Designing a minibinder against a DUF1653 protein

The target is a DUF1653 domain-containing protein from Oscillospiraceae.

Target sequence: MAGRRICAGYYRRYDGKTVYVISTATDADTGEEIVIWTTYPFADVPRYCTSSKKSFCSFMEVNGERRAKYKRLMNMKISEAAIERLEDEGFRGPVRKRHCR

Starting minibinder: SRSFMDFIPSQVQRIKSIRASDGAEGRRLFRAFRRLVRSVLKDPKVSEDQKMFAREHFDFLSSIFAQ

Here is the predicted structure of the unmutated complex.
Amino acid sequence: MAGRRICAGYYRRYDGKTVYVISTATDADTGEEIVIWTTYPFADVPRYCTSSKKSFCSFMEVNGERRAKYKRLMNMKISEAAIERLEDEGFRGPVRKRHCR
Amino acid sequence: SRSFMDFIPSQVQRIKSIRASDGAEGRRLFRAFRRLVRSVLKDPKVSEDQKMFAREHFDFLSSIFAQ
């Protein structure tokens, strides 16, 4: 079939929502490859959805413009300074004044 | 360096978890996360999809801390 590998990770759906692709699988009855995904942020009770790989990789038209149904969100590095600031805030927590109580 | 798509969700889950056991520490970490998101939103090197991803996570945490 269309041979693009579908990687696990975060995808932007055509309607603007974010979904998480867990994996692909083979439908035991039909032999077709399917994509297993869930909505994001993750619900307390997971809701798993499937789509055929063909449909997942397909396009739709929006106002005459061709748009992928799902687009993988590309990774990038976060600046080390920003990460260090967040970790420093988490590590050094507020001064605890337990002795004054 | 950390991957954006791994770091943001992991920190959100960590903050949510800490809030459950130590509300003051959870709120402090939420404020630090808010500063991170603001920095991400101002960075012209971050794609619009990634800014939207960070904002979605901030909105999620904001709703939890707002009750």

All structures and binding effects here are computed estimates, and none has been tested in the lab.

The first step puts methionine in place of the binder's Arg2, histidine in place of Pro9 and asparagine in place of His57, and the design is predicted to bind far better. The starting sequence has no reliable modeled pose, so there are no old contacts to compare. Now Met2 forms a backbone hydrogen bond with the target's Ile78 and rests on Pro94. His9 and Asn57 both hydrogen-bond to the target's Tyr40, and His9 also lies against Phe42. Removing a proline may steady the first helix too, though the three effects cannot be separated. This design becomes the template that further substitutions build on.

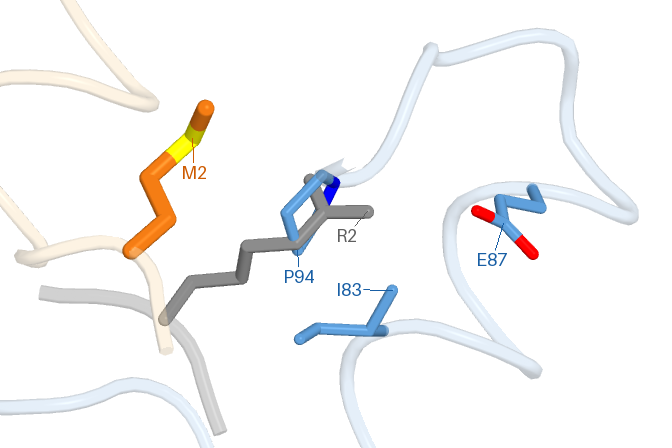
Methionine (orange) in place of Arg2 (gray), with the target's Ile83, Glu87 and Pro94 (blue). Here and below, any dashes link polar atoms that lie close in one sampled model; a bond that most other predictions lack is treated as absent in the text.

Next come glutamate in place of Asp49 and glutamine in place of Glu56, in the binder's third helix. Predicted affinity falls sharply. Both original acids form salt bridges with the target's Arg12. The longer Glu49 retains only a bridge to the target's Lys71, and neutral Gln56 can only make hydrogen bonds. Leaving Arg12 without either charged partner is the likely cost, and the template stays.

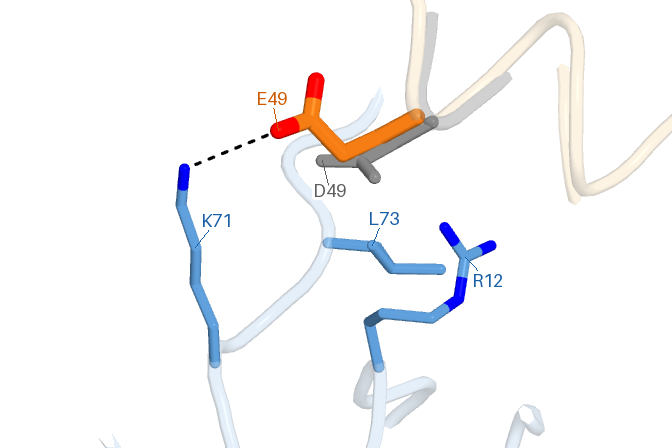
Glutamate in place of Asp49, with the target's Arg12, Lys71 and Leu73.

Phenylalanine in place of Ala32, with methionine in place of Phe53, is predicted to be very damaging. The model can no longer place the binder with confidence. In the template, Ala32 touches the target's Phe91, while Phe53 sits against its Tyr10, Thr18 and Tyr40. Crowding at the first site or losing a flat ring at the second could be responsible. Neither substitution is kept.

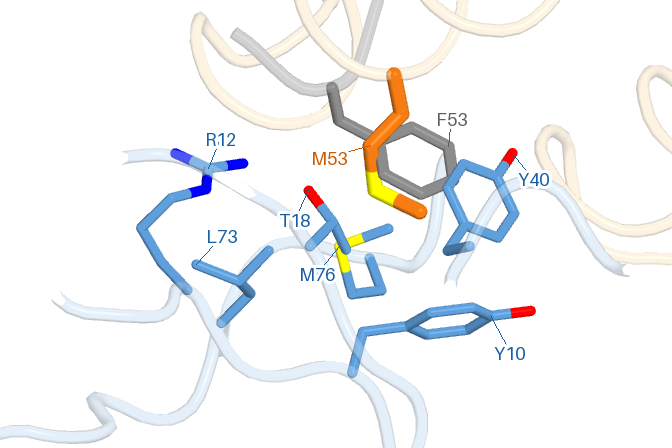
Methionine in place of Phe53, with target residues including Tyr10, Thr18 and Tyr40.

With isoleucine in place of Met5 and methionine in place of Gln50, computed binding goes up. Ile5 keeps the packing against the target's Tyr10, Leu73 and Asn75, and both it and the binder's Phe4 gain backbone hydrogen bonds to Asn75. Met50 gives up a hydrogen bond to the target's Met74 backbone but stays against Met76, a natural partner for a nonpolar side chain. The pair may seat the binder more snugly on this loop, and both enter the template.

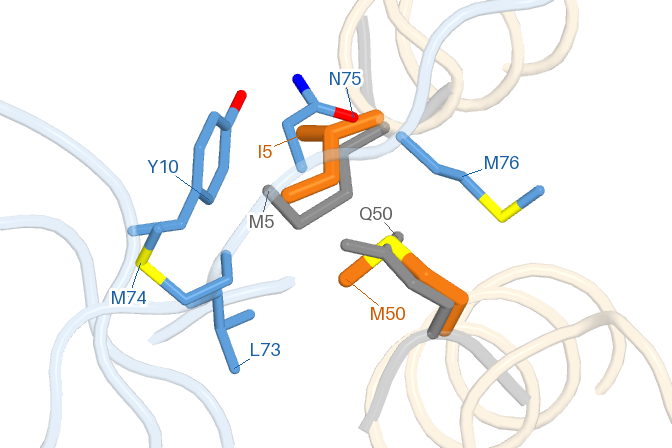
Isoleucine in place of Met5 and methionine in place of Gln50, with the target's Tyr10 and Leu73 through Met76.

Asparagine in place of Ser1, glutamate in place of Met2 and asparagine in place of Ala32 are predicted to be tolerated, with binding about level. Position 1 only grazes the target either way. Glu2 loses the target's Pro94 but keeps the bond to Ile78, which needs only backbone atoms. Asn32 trades the target's Phe91 for a hydrogen bond to the Glu89 backbone. With no clear gain, the template is unchanged.

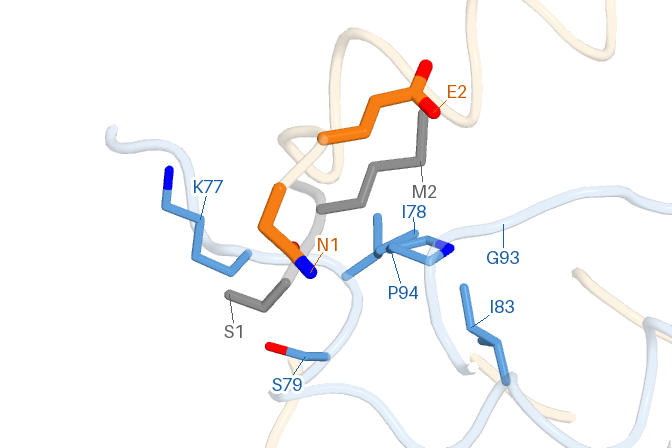
Glutamate in place of Met2 and asparagine in place of Ser1, with target residues including Lys77, Ile78 and Pro94.

The following step has tyrosine in place of Ile5, glutamine in place of Arg28 and tyrosine in place of Phe53. It is predicted to bind far worse, with no dependable pose, and is dropped. Arg28 has little contact to lose, whereas Ile5 and Phe53 both pack against the target's Tyr10. A large ring may not fit where isoleucine does, though nothing isolates that effect.

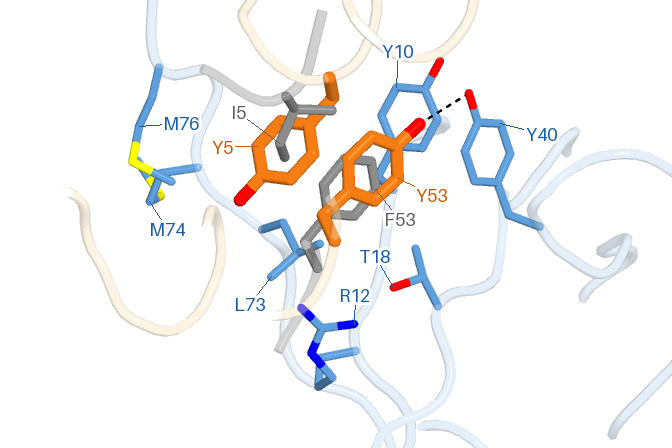
Tyrosines in place of Phe53 and Ile5, with target residues including Tyr10, Tyr40 and Leu73.

Glutamine in place of Ser1, serine in place of Met50 and glutamine in place of Phe60 are expected to hurt badly. Gln1 gains contact with the target's Lys77, but little Ser50 hardly reaches Met76. Gln60 still meets the target's Pro41, without an aromatic face to lay on it. The binder's Lys16 also loses its salt bridge to the target's Asp44. Thinner nonpolar packing plausibly contributes, and the template stands.

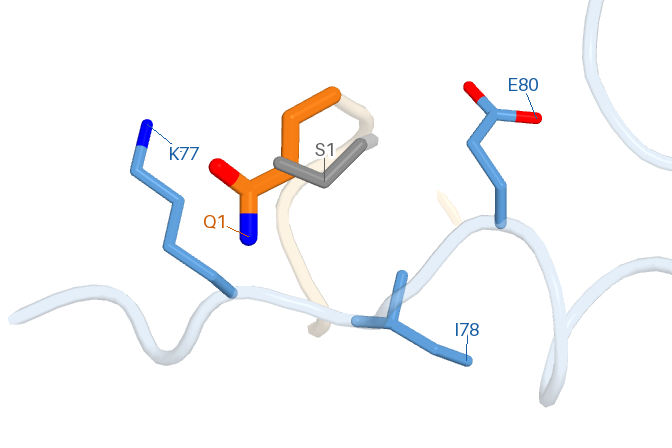
Glutamine in place of Ser1, with the target's Lys77, Ile78 and Glu80.

Tyrosine in place of Phe53, paired with glutamine in place of Glu56, leaves computed binding about the same. Tyr53 gives up the target's Thr18 but still packs against Tyr10 and Tyr40, adding a hydrogen bond to the latter. Gln56 loses the bridge to the target's Arg12 while bonding to Thr18 and the Gly16 backbone. These trades may cancel, and Asp49 remains available to pair with Arg12. The pair is not adopted.

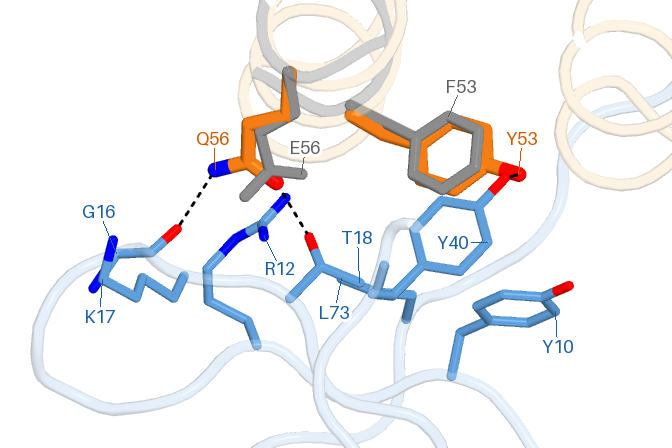
Glutamine in place of Glu56 and tyrosine in place of Phe53, with target residues including Arg12, Thr18 and Tyr40.

With glutamine in place of Lys16 and serine in place of Asn57, predicted affinity falls steeply. Uncharged Gln16 cannot keep the salt bridge to the target's Asp44. Ser57 still hydrogen-bonds to the target's Tyr40 but no longer packs against it, and the binder's His9 loses its own bond to that tyrosine. Two neighboring anchors seem to weaken at once, so the template is retained.

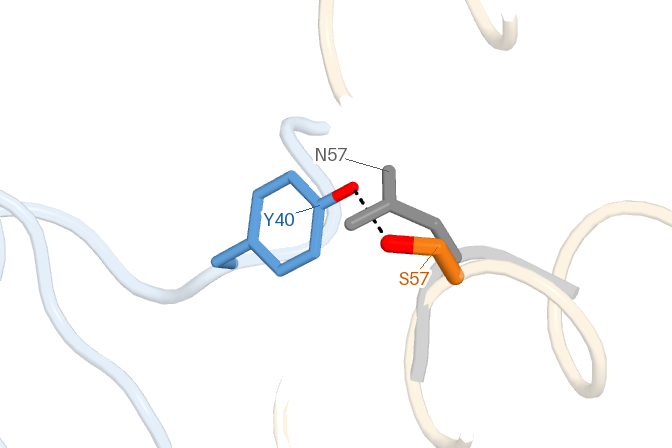
Serine in place of Asn57, with the target's Tyr40.

Aspartate in place of His9, glutamate in place of Asp49 and glutamine in place of Arg55 give a design predicted to bind worse. Asp9 holds the target's Tyr40 but loses Phe42. Glu49 makes neither of aspartate's salt bridges, and the binder's Glu56 also loses its bridge to the target's Arg12. Position 55 has no lasting contact in either form, so the other two substitutions are likelier causes. All three are left behind.

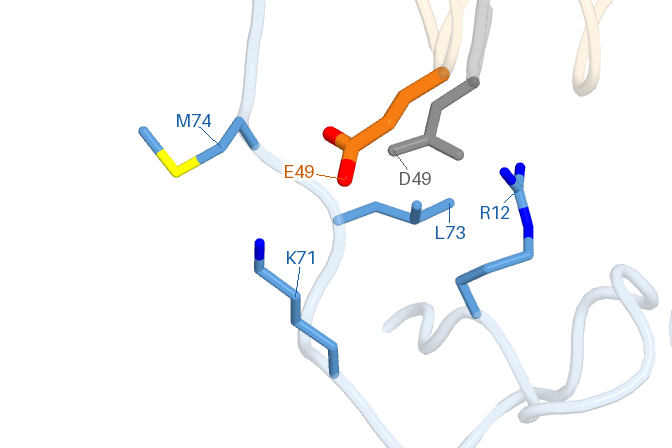
Glutamate in place of Asp49, with the target's Arg12, Lys71, Leu73 and Met74.

Computed binding goes down a long way with isoleucine in place of Arg14, arginine in place of Ile15 and phenylalanine in place of Leu36. Ile14 escapes a like-charge encounter with the target's Arg92 but forfeits a hydrogen bond to the Gly90 backbone. Arg15 gains the target's Phe91, while Phe36 shifts from that ring to Ile78 and the binder's Phe7 loses it too. This rearrangement may spoil a close fit, although the mixed contacts do not fully explain so large a drop. The template stays.

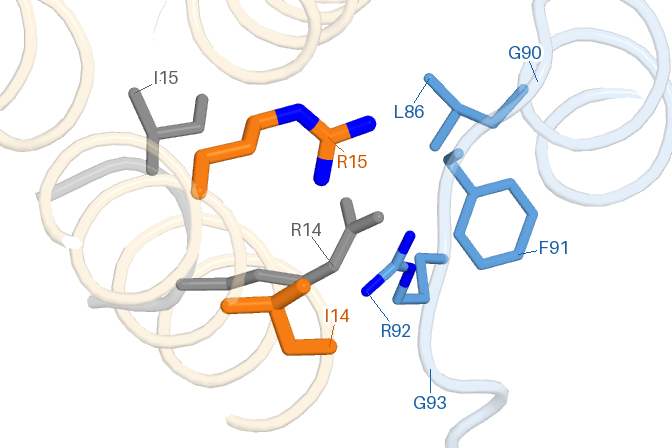
Isoleucine in place of Arg14 and arginine in place of Ile15, with target residues including Gly90, Phe91 and Arg92.

Leucine in place of Phe4, tyrosine in place of Phe7 and methionine in place of Ala32 are expected to hurt. Leu4 keeps its packing but loses the bond to the target's Asn75. Tyr7 leaves the target's Ile78, Leu86 and Phe91 for Ile83, perhaps because its hydroxyl suits that greasy patch poorly. Met32 adds contact with the target's Glu89, but hydrogen bonds to the Gly90 and Arg92 backbones disappear. The design is set aside.

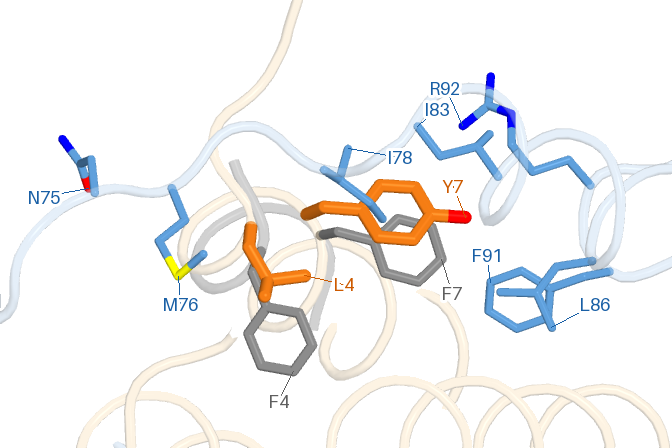
Tyrosine in place of Phe7 and leucine in place of Phe4, with target residues including Asn75, Ile78, Ile83 and Phe91.

Another step combines tyrosine in place of Phe7, tyrosine in place of Phe53 and histidine in place of Phe60. Predicted affinity falls. Tyr53 again hydrogen-bonds to the target's Tyr40, and His60 keeps Pro41. Tyr7, however, only skims the nonpolar patch, and the binder's Gln11 and Arg14 again lose their bonds to the target's backbone. That repetition casts suspicion on Tyr7, and the template is kept.

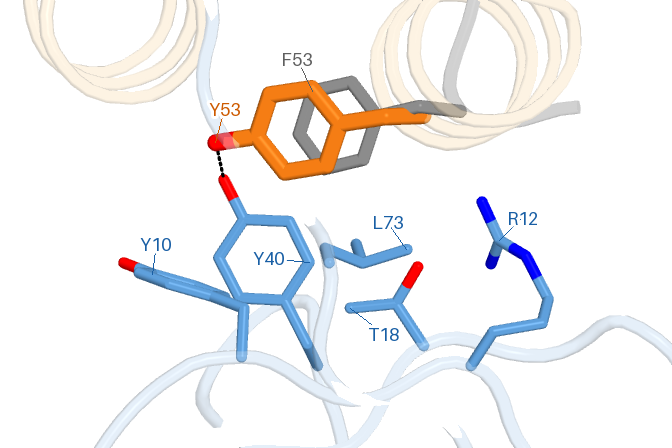
Tyrosine in place of Phe53, with target residues including Tyr10, Thr18 and Tyr40.

Lysine in place of Arg14, with glutamate in place of Val46, is predicted to be damaging. Lys14 preserves the charge but loses the target's Gly90 and Arg92, suggesting that arginine's reach and shape matter. Glu46, in a binder loop, abandons the target's Met76, and the bonds from Phe4 and Ile5 to the target's Asn75 also go. A charge is probably a poor match for that methionine. Neither change carries forward.

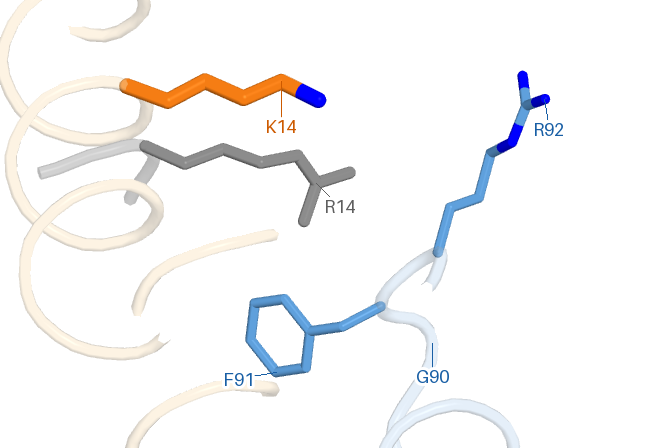
Lysine in place of Arg14, with the target's Gly90, Phe91 and Arg92.

With glutamine in place of both His9 and Lys16, the design is predicted to bind much worse. Gln9 merely brushes the target's Tyr40 and Phe42, where histidine supplies both a ring and a hydrogen bond. Gln16 again loses the target's Asp44. Both steps containing Gln16 show large predicted losses, which points to the salt bridge without isolating it. The template holds.

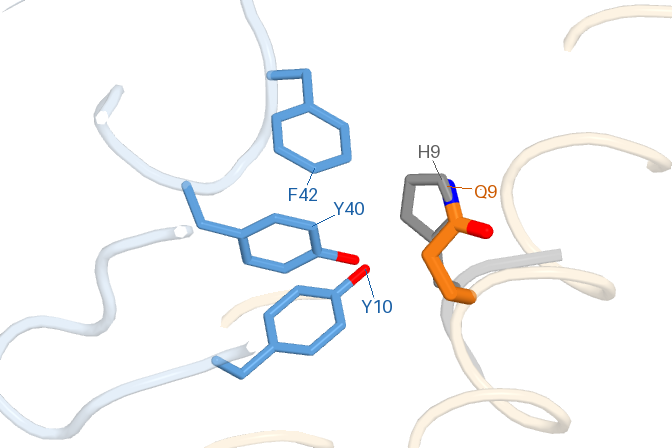
Glutamine in place of His9, with the target's Tyr10, Tyr40 and Phe42.

Asparagine in place of Phe4 and tyrosine in place of Asn57 send computed binding far down, and the model finds no convincing pose. Small, polar asparagine is unlikely to cover the target's Met76 and Ile78 as Phe4 does, and Tyr57 may be too bulky beside the target's Tyr40. Either could be the cause, and both are discarded.

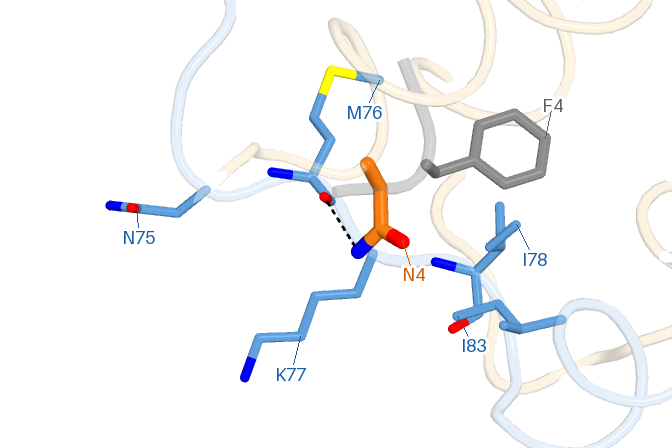
Asparagine in place of Phe4, with target residues including Asn75, Met76 and Ile78.

Glutamate in place of Asp49, with histidine in place of Phe60, is expected to hurt. His60 still touches the target's Pro41, but Glu49 once more fails to form a salt bridge with Arg12, and the binder's Lys16 parts from the target's Asp44. The shorter aspartate appears better positioned to engage Arg12 and Lys71 together. The template is unchanged.

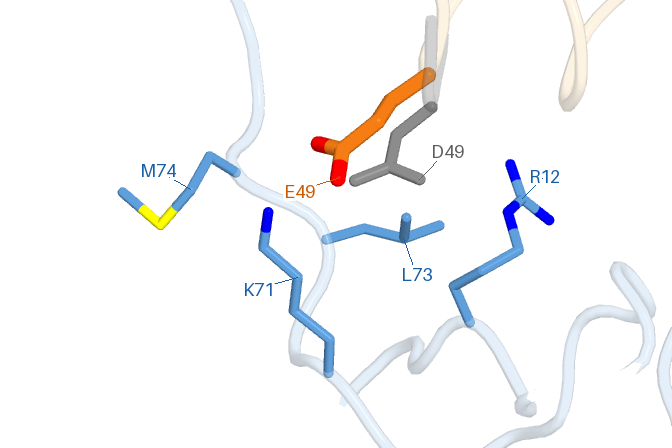
Glutamate in place of Asp49, with the target's Arg12, Lys71, Leu73 and Met74.

Predicted affinity falls with alanine in place of Ser1, leucine in place of Phe7 and histidine in place of Lys16. Position 1 remains peripheral. Leu7 keeps the target's Ile78 and Leu86 but misses Phe91, and His16, shorter than lysine and mostly uncharged, scarcely meets Asp44. Either loss could explain the result, and the substitutions are not kept.

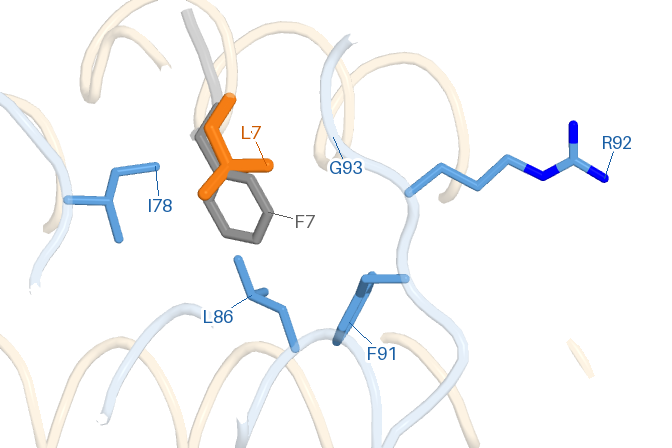
Leucine in place of Phe7, with target residues including Ile78, Leu86 and Phe91.

The best design overall is the template from the fourth step, carrying Met2, Ile5, His9, Met50 and Asn57. It has a confidently modeled interface and is predicted to bind far better than the start.

Final minibinder: SMSFIDFIHSQVQRIKSIRASDGAEGRRLFRAFRRLVRSVLKDPKVSEDMKMFARENFDFLSSIFAQ

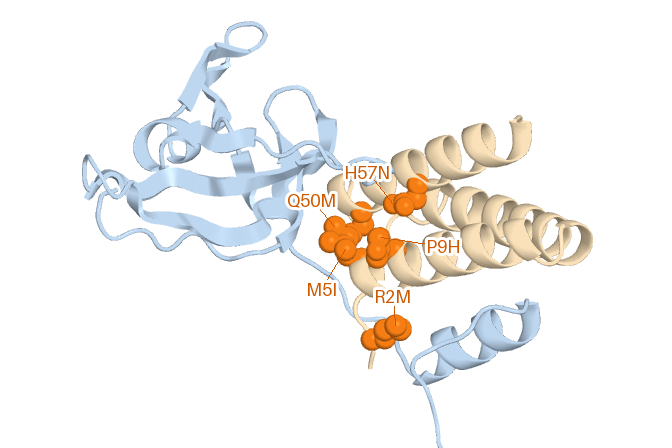
The final complex, with the target in pale blue, the binder in pale orange and side chains that differ from the start as orange spheres.

For this target, the predictions favor nonpolar side chains at two patches. Binder Phe4, Ile5, Val46 and Met50 cover the target's stretch from Leu73 to Ile78, supported by backbone hydrogen bonds from positions 2, 4 and 5. Binder Phe7 and Leu36 meet the target's Leu86 and Phe91, with Gln11 and Arg14 bonding to the nearby backbone. The target's Tyr40 is best served by partners that both pack and hydrogen-bond, His9 and Asn57, alongside an aromatic ring at 53, while Phe60 covers its Pro41. The favored charges are Lys16 opposite the target's Asp44 and a short acid, Asp49, opposite its Arg12 and Lys71, backed by Glu56.

Positions 1 and 2 look more forgiving. Since every step combines substitutions, the warnings are inferences, but the predictions argue against small or polar replacements at 4, 46 and 50, a hydroxyl on the ring at 7, and large rings at 5, 32 and 57. They also discourage replacing His9 or Arg14, removing the charge at 16, and lengthening the acid at 49.